# Editing a minibinder against 1,4-dihydroxy-2-naphthoyl-CoA hydrolase

The target is a bacterial 1,4-dihydroxy-2-naphthoyl-CoA hydrolase.

Target sequence: MSFAYSRTIHFADTDAAGVVYFARYLSICHEAYEEALAAAGIDIKNFFSATGVMIPVSRSETKYLRPLVVGDKILVNARPEFITENTYAVRYEIVKLGKVEKLIAEARTEHVCIDAKTRERQPLPHHLAAWVNQTTTQV

Starting binder: NGGREDYEGYSYDEVFALYMQAAQEWLAFEARLDAAEAEMSAEDFATNQAMVEQLMIFEDLMEEKARQQ

In silico complex, binder last:
């Protein structure tokens, strides 16, 4: 299930040139990712300690199309993508809202689930696996 | 403009000035496309991506030079 995160670009997001710094685009995507997890019932504050896992980002790709400036209203769409039982991706689209919607950027991050102590790869915890697969089938 | 190696001898402030100019050019480019209400042609897209690539080089260099302080 895709998730839509809306927000307004603030002065704190911009640099001296008046544009959102490119590294900030992935930070904004990460905000959407955290909100998507919360919406799926994954309490980030306690989830990692309760499950004993870490989920580092192993790879990221970003395609920048248009600038963002203060006051721009954006929507970040986040959609999970299954890779393996211990890895997944999240695809992002940043859209500027207005009379005509404009695609601002696309991004993709890859995530690897590991045991927090041993650093060995392990399967995604059940709730996270359900979110990644967006399974709705009941049989 | 050129690749990252062309700016290795530049100071943070010199790269920052280049970044400021490039960002202004990108904003002006976007504003022209907006005013025309035209879809980005293949040539416009290539131009845009070259501007973005240059901005990414300057951003990376500025971060690198700031960390060397």
């Amino acid at each position: 299930m895709s998730f839509a995160y809306s927000r307004t670009i603030h002065f704190a997001d911009t640099d001296a040139a008046g544009v959102v710094y490119f590294a900030r685009y992935l930070s904004i995507c990460h905000e959407a990712y955290e909100e998507a997890l919360a919406a799926a019932g994954i309490d980030i504050k306690n989830f990692f300690s309760a499950t004993g896992v870490m989920i580092p980002v192993s790879r990221s790709e970003t395609k920048y199309l248009r600038p963002l400036v203060v006051g721009d209203k954006i929507l970040v769409n986040a959609r999970p993508e299954f890779i393996t039982e211990n890895t997944y991706a999240v695809r992002y689209e940043i859209v500027k809202l207005g009379k005509v919607e404009k695609l601002i950027a696309e991004a993709r991050t890859e995530h690897v689930c590991i045991d927090a102590k041993t650093r060995e790869r392990q399967p995604l915890p059940h709730h996270l696996a359900a979110w990644v697969n967006q399974t709705t089938t009941q049989v | 403009n050129g690749g990252r190696e062309d700016y290795e001898g530049y100071s943070y402030d010199e790269v920052f000035a280049l970044y400021m100019q490039a960002a202004q050019e990108w904003l002006a480019f976007e504003a022209r496309l907006d005013a025309a209400e035209a879809e980005m042609s293949a040539e416009d897209f290539a131009t845009n991506q070259a501007m973005v690539e240059q901005l990414m080089i300057f951003e990376d260099l500025m971060e690198e030079k700031a960390r060397q302080q």

All structures and binding outcomes here are computational estimates, and none has been measured.

## Step 1: V52M

V52M is predicted to impair binding relative to the starting design, our first incumbent. Val52, on the binder's second helix, rests against the target's Phe22 and Tyr64. Methionine is also hydrophobic, but its extra length may fit poorly against those rings. The variant has no reliable pose in which to check this, and valine stays.

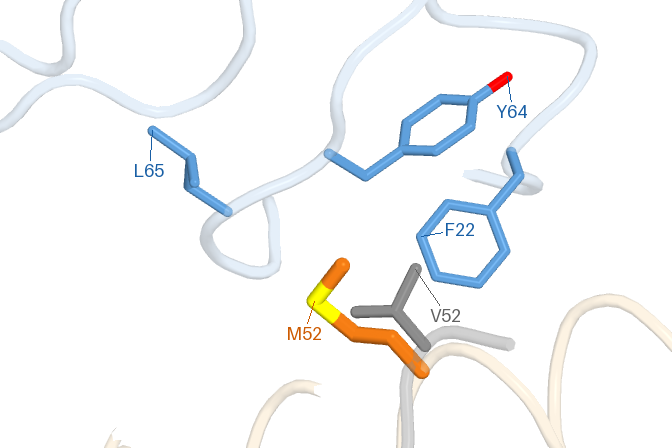
V52M beside target Phe22, Tyr64 and Leu65, with the old side chain in gray, the new one in orange and target residues in blue. Throughout, dashed lines are the polar contacts of just the one model drawn; the description keeps to bonds found in a majority of the models.

## Step 2: M40V

M40V underperforms the incumbent in silico. Met40 lies in the loop between the binder's helices and only grazes target Arg66. With valine there, the binder cannot be placed with confidence, a result that so marginal a contact does not explain.

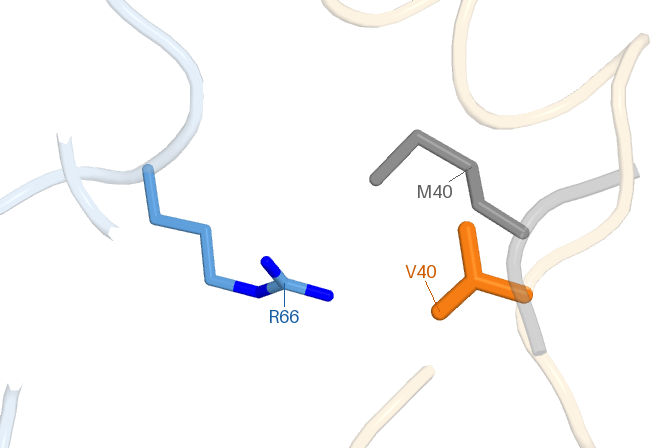
M40V next to target Arg66.

## Step 3: E59H

E59H is predicted to boost binding greatly and gives us a new incumbent. Glu59, on the second helix, packs against and hydrogen-bonds with target Tyr21 and Phe22, but it also holds a negative charge near target Asp15. Histidine, mostly uncharged, keeps only the packing against Tyr21, so relief from repulsion probably outweighs the lost bonds.

Elsewhere, binder Tyr19 and Ala23 gain contacts with target Tyr21 and Val19 respectively, and binder Glu30 forms a salt bridge with target Lys96. Binder Asn48 gives up its hydrogen bond to the backbone of target Leu65.

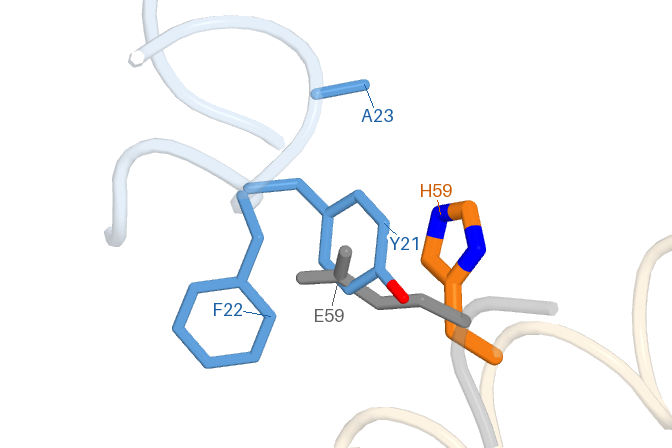
E59H with the target's Tyr21, Phe22 and Ala23.

## Step 4: D34Q

By the score, D34Q is far inferior to the incumbent. Asp34, on the first helix, forms a salt bridge with target Lys102, whereas neutral glutamine scarcely reaches that lysine or nearby Lys96. Binder Glu30 also loses its bridge to Lys96, and binder Gln24 its hydrogen bond to the backbone of target Ala17. Removing this charge seems to loosen the helix well beyond the edited site.

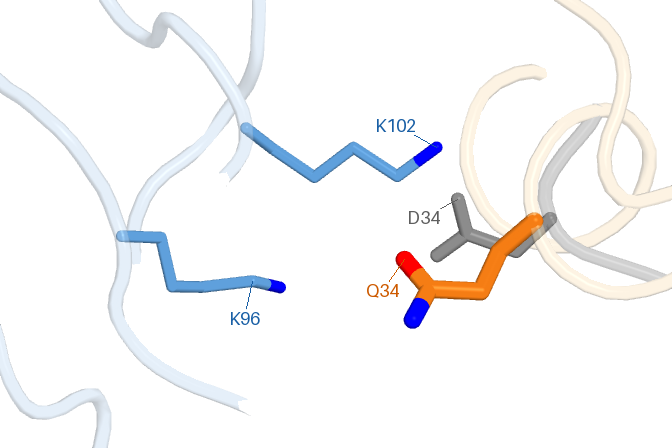
D34Q near target Lys96 and Lys102.

## Step 5: E30K + L55R

Together, E30K and L55R are predicted to be strongly deleterious. In the incumbent, Glu30 lies against target Arg66 and Pro67 and pairs with Lys96, while binder Leu55 covers target Phe22. The variant yields no dependable pose. Lysine could be repelled by the basic patch, and arginine could be a poor substitute at a hydrophobic contact, but their effects cannot be separated.

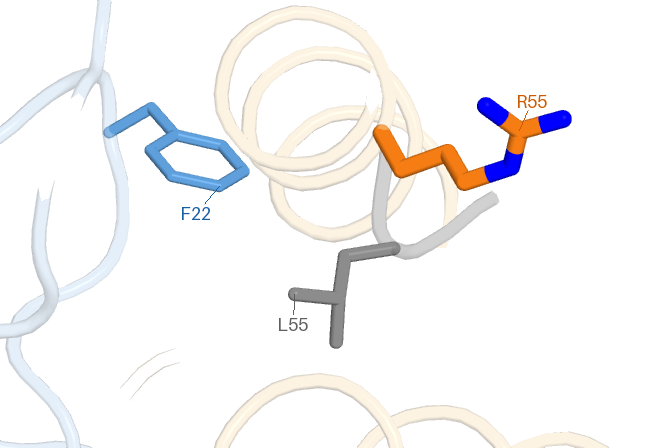
L55R beside target Phe22, with the variant overlaid on the incumbent's pose.

## Step 6: D60I

D60I is predicted to diminish binding. Asp60, on the second helix, only brushes target Tyr21, and isoleucine finds no consistent partner. Across on the first helix, binder Tyr19, Ala23 and Gln24 lose their respective contacts with target Tyr21, Val19 and Ala17. The cost looks indirect, perhaps a shift in how the binder sits.

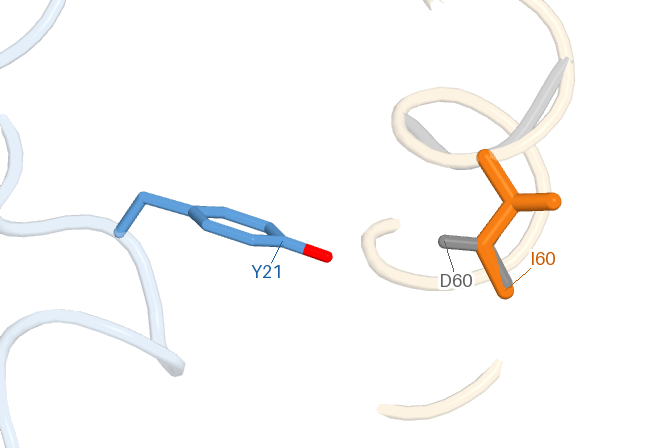
D60I alongside target Tyr21.

## Step 7: L27V

The L27V variant is inferior by the score. From the first helix, Leu27 spans the target's Val19 and Pro67. The shorter valine touches only Pro67, and binder Met20 also loses contact with target Ala16. Leucine's reach appears useful for joining these two target loops, and it stays.

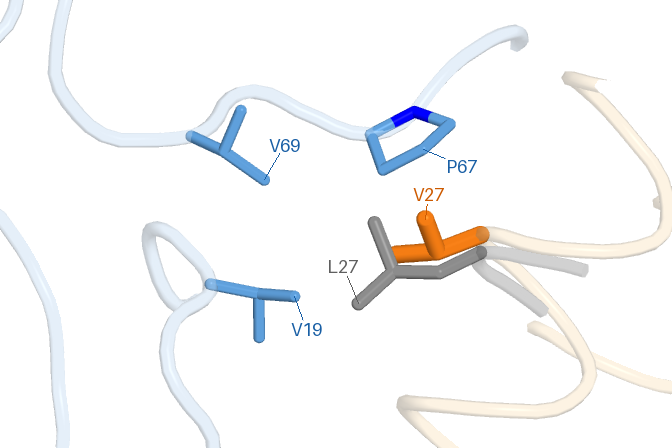
L27V among target Val19, Pro67 and Val69.

## Step 8: E30I

E30I is predicted to be neutral, leaving the incumbent in place. Isoleucine preserves the packing against target Arg66 and Pro67 but cannot form the salt bridge to Lys96. Meanwhile, binder Asn48 trades packing against target Leu65 for a hydrogen bond to its backbone. A negative charge at binder position 30 thus seems dispensable.

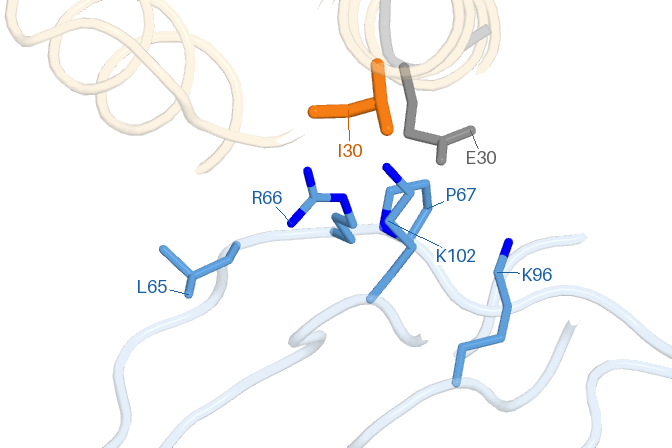
E30I with target Leu65, Arg66, Pro67, Lys96 and Lys102.

## Step 9: M20L + V52Y

M20L + V52Y underperforms by a wide margin in silico. On the first helix, Met20 touches target Ala16 and Ala17, and leucine keeps only Ala17. Binder Tyr52 still meets target Phe22 but exchanges Tyr64 for Leu65.

New contacts appear elsewhere with target Tyr64, Arg66 and Val69, yet binder Trp26 leaves Phe22, binder Tyr19 leaves Tyr21, and binder Gln24 loses its hydrogen bond. The bulky Tyr52 may be displacing its neighbors, though M20L could share the blame.

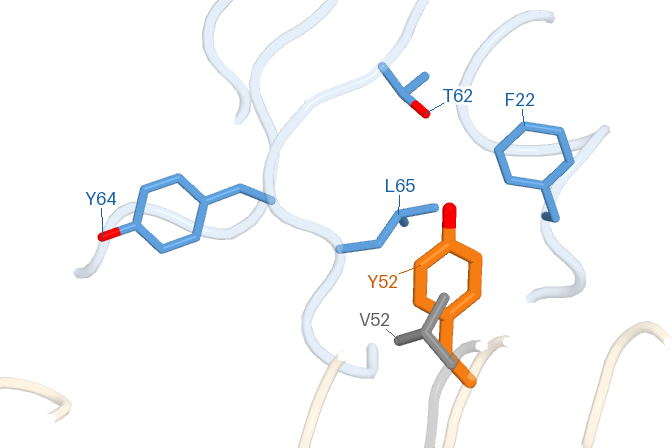
V52Y against target Phe22, Thr62, Tyr64 and Leu65.

## Step 10: F16M + E30K

Combining F16M with E30K is predicted to impair binding severely. The incumbent's Phe16, on the first helix, leans on target Ala16, and its Glu30 pairs with target Lys96. No trustworthy pose emerges for the variant. E30K again accompanies a large drop, which fits charge repulsion, but it has not been tested alone.

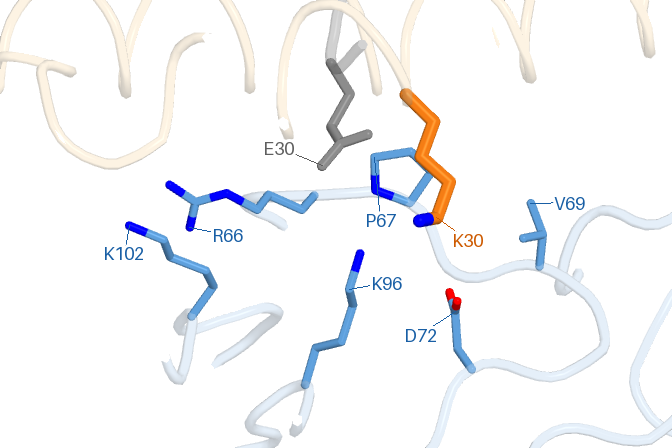
E30K amid target Arg66, Pro67, Val69, Asp72, Lys96 and Lys102.

## Step 11: M40F

M40F is about level with the incumbent by the score and is not carried forward. Where methionine skims target Leu65, phenylalanine settles against both Leu65 and Arg66, while binder Glu30 loses its bridge to target Lys96. Extra contact from this loop does not necessarily bring a predicted gain.

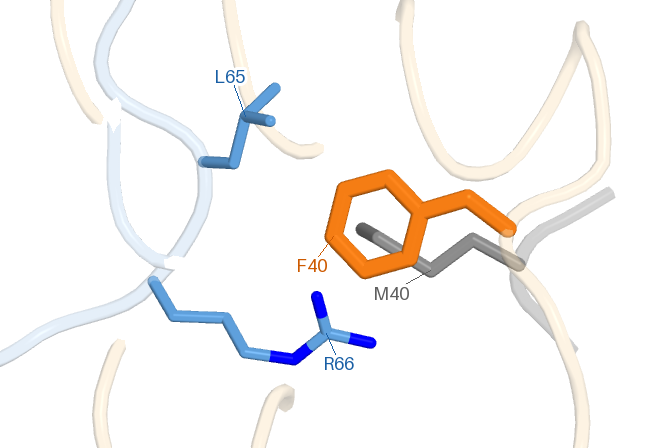
M40F beside target Leu65 and Arg66.

## Step 12: Q24F + L27P

The pair Q24F + L27P is predicted to diminish binding sharply, and its placement on the target is uncertain. Phenylalanine cannot reproduce Gln24's hydrogen bond to the backbone of target Ala17. Proline lacks Leu27's reach toward target Val19 and Pro67, and it tends to break helices. Either edit could account for the drop.

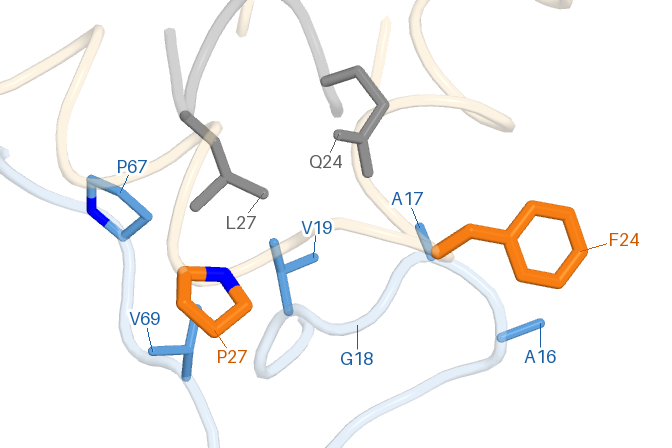
Q24F + L27P overlaid on the incumbent's pose, with target Ala16, Ala17, Gly18, Val19, Pro67 and Val69.

## Step 13: D34T

In silico, D34T underperforms the incumbent. Threonine replaces the salt bridge to target Lys102 with a hydrogen bond, and binder Tyr19, Gln24 and Glu30 lose their respective links to target Tyr21, Ala17 and Lys96. Retaining a polar bond to Lys102 may be why threonine costs less than glutamine does here.

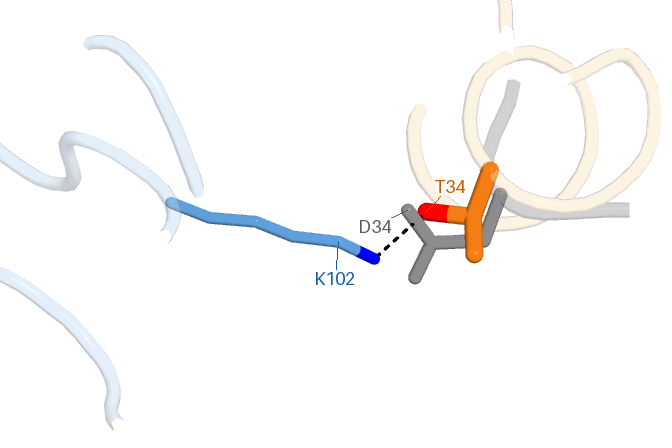
D34T next to target Lys102.

## Step 14: W26I + H59F

W26I + H59F is far inferior by the score. The broad ring of Trp26, on the first helix, contacts target Phe22, Arg66 and Pro67, while binder His59 sits against target Tyr21. The variant has no convincing pose. Isoleucine probably cannot cover tryptophan's surface, although the loss of histidine's polarity may matter too.

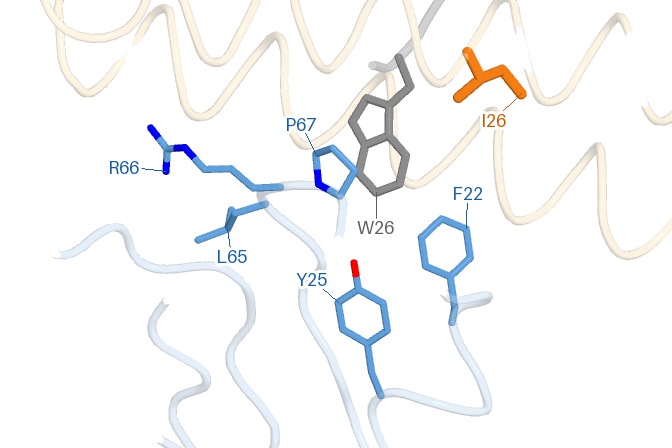
W26I overlaid on the incumbent's pose, with target Phe22, Tyr25, Leu65, Arg66 and Pro67.

## Step 15: M20Y + F45L

M20Y + F45L is predicted to improve binding, and both edits join E59H in the incumbent. Binder Tyr20 keeps methionine's contact with target Ala17 but not Ala16. On the second helix, Leu45 only just reaches target Leu65, which Phe45 packs against. These thinner contacts do not explain the gain, and neither edit can claim it alone.

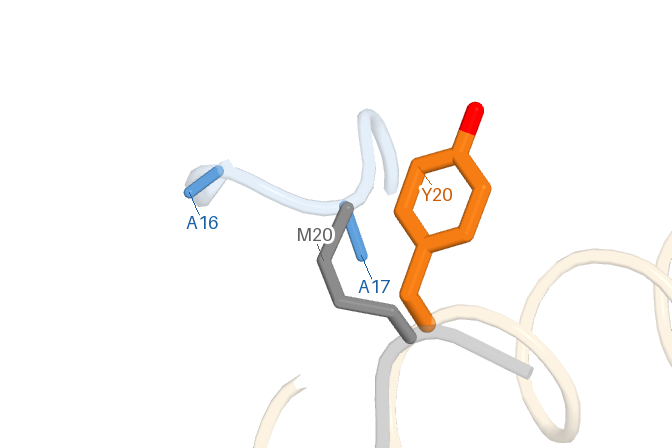
M20Y beside target Ala16 and Ala17.

## Step 16: E30A + L55M

E30A + L55M outperforms the incumbent in silico and takes its place. Going into this step, Glu30 forms salt bridges with target Arg66, Lys96 and Lys102. Alanine gives these up and touches only Pro67. On the second helix, Met55 takes over leucine's contact with target Phe22.

Alanine may stabilize its helix, or flexible methionine may fit the ring more closely. Whichever contributes, the result agrees with E30I that the glutamate is expendable.

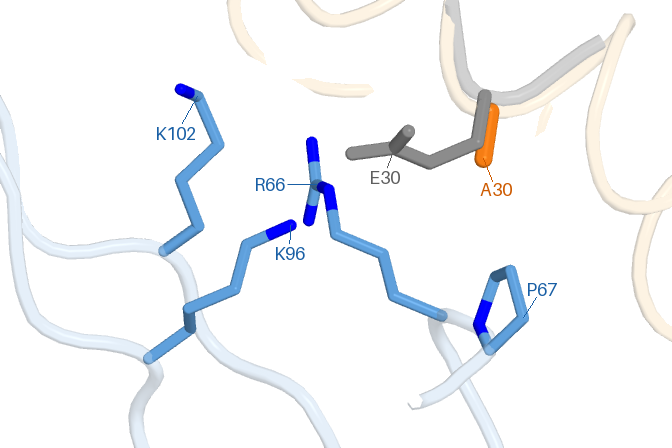
E30A with target Arg66, Pro67, Lys96 and Lys102.

## Step 17: W26S + V52F

W26S + V52F is predicted to be highly deleterious. Serine reduces Trp26's packing against target Phe22, Arg66 and Pro67 to a faint touch on Pro67. Binder Phe52 adds target Leu65 and Arg66 to valine's partners. Binder Leu27 and Asn48 also gain contacts, while binder Tyr19 loses target Tyr21. Either the additions fail to replace tryptophan, or the larger residue at position 52 is itself a liability, or both.

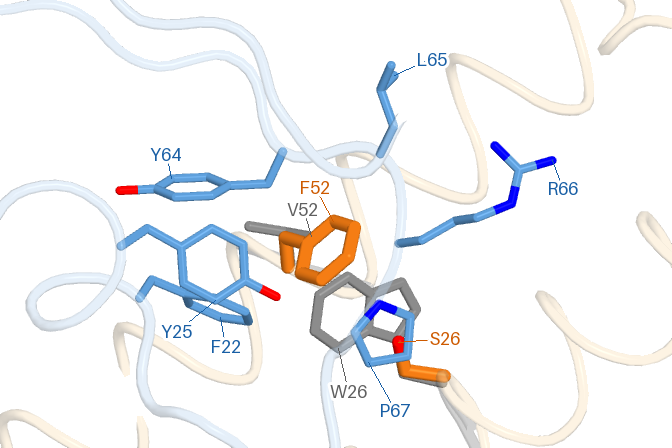
W26S + V52F among target Phe22, Tyr25, Tyr64, Leu65, Arg66 and Pro67.

## Step 18: D34Y

D34Y is predicted to impair binding greatly. In the current incumbent, Asp34 forms its salt bridge with target Arg66 and rests against Lys102. Tyrosine packs against both but carries no charge, suggesting that surface contact cannot substitute for electrostatic pairing here.

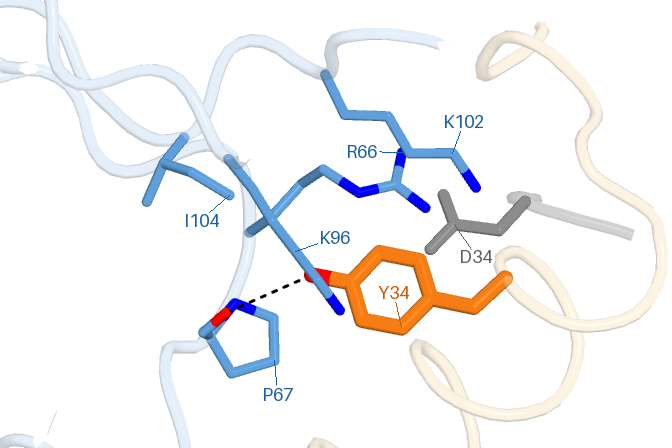
D34Y near target Arg66, Pro67, Lys96, Lys102 and Ile104.

## Step 19: Q24Y + D34W

Q24Y + D34W underperforms heavily in silico, so the incumbent stands. Tyr24 loses glutamine's hydrogen bond to the backbone of target Ala17 and finds no lasting replacement. Binder Trp34 lies against target Lys96 and Lys102 but forfeits the bridge to Arg66. The single edits at position 34 make the lost charge a likely cause, though Q24Y may add to it.

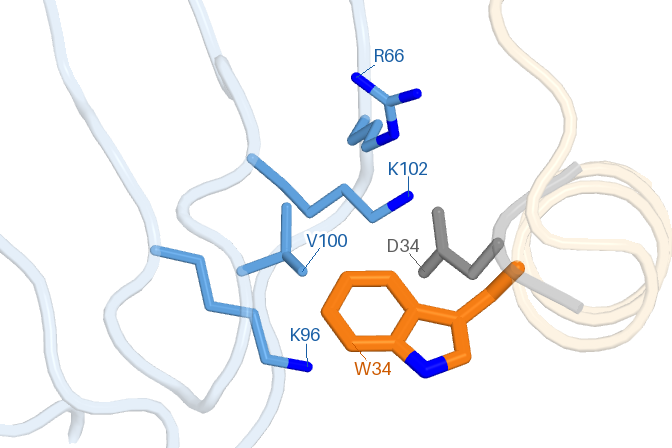
D34W beside target Arg66, Lys96, Val100 and Lys102.

## The final design: M20Y + E30A + F45L + L55M + E59H

The best design of the series carries the edits from steps 3, 15 and 16. It is far superior to the start by the score, and its interface is predicted with confidence.

Final binder: NGGREDYEGYSYDEVFALYYQAAQEWLAFAARLDAAEAEMSAEDLATNQAMVEQMMIFHDLMEEKARQQ

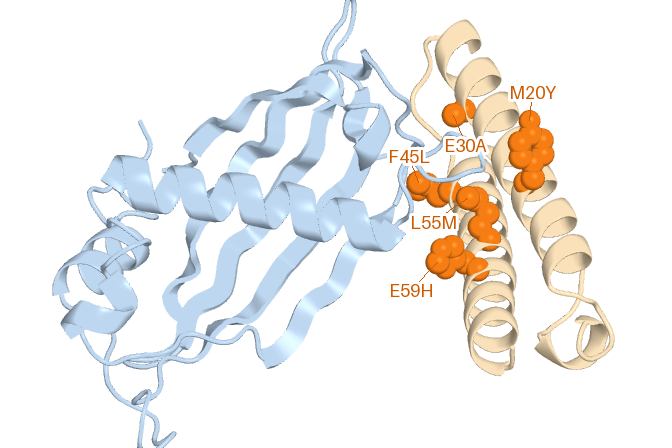
The final complex, with the target in pale blue, the binder in pale orange and side chains that differ from the start as orange spheres.

## What this target wants from a binder

The predictions favor a hydrophobic center with carefully sized side chains. On the binder's first helix, a large aromatic Trp26 covers target Phe22, Arg66 and Pro67, Leu27 spans target Val19 and Pro67, and little Ala23 meets Val19. From the second helix, Val52, Met55 and Met56 gather around target Phe22, with Val52 and Met56 also reaching Tyr64. Compact valine is preferred at position 52.

Around this center, the binder's aromatic Phe16, Tyr19 and Tyr20 line the target loop from Asp15 to Ala17. Hydrogen bonds run from binder Tyr19 to target Asp15, and from binder Gln24 and Asn48 to the target backbone at Ala17 and Tyr64.

The predicted charge preferences are local. Binder position 59 favors histidine over a glutamate close to target Asp15. Position 34 favors aspartate, facing target Arg66 and Lys102, over every replacement tried, yet nearby position 30 accepts nonpolar isoleucine or alanine.

Single edits argue against removing the binder's acid at 34, shortening Leu27 or lengthening Val52, and M40V and D60I show that peripheral positions can carry a predicted cost too. Paired edits argue, less directly, against positive charge at 30 or 55, a smaller residue at 26, aromatics at 24 or 52, and proline within the first helix.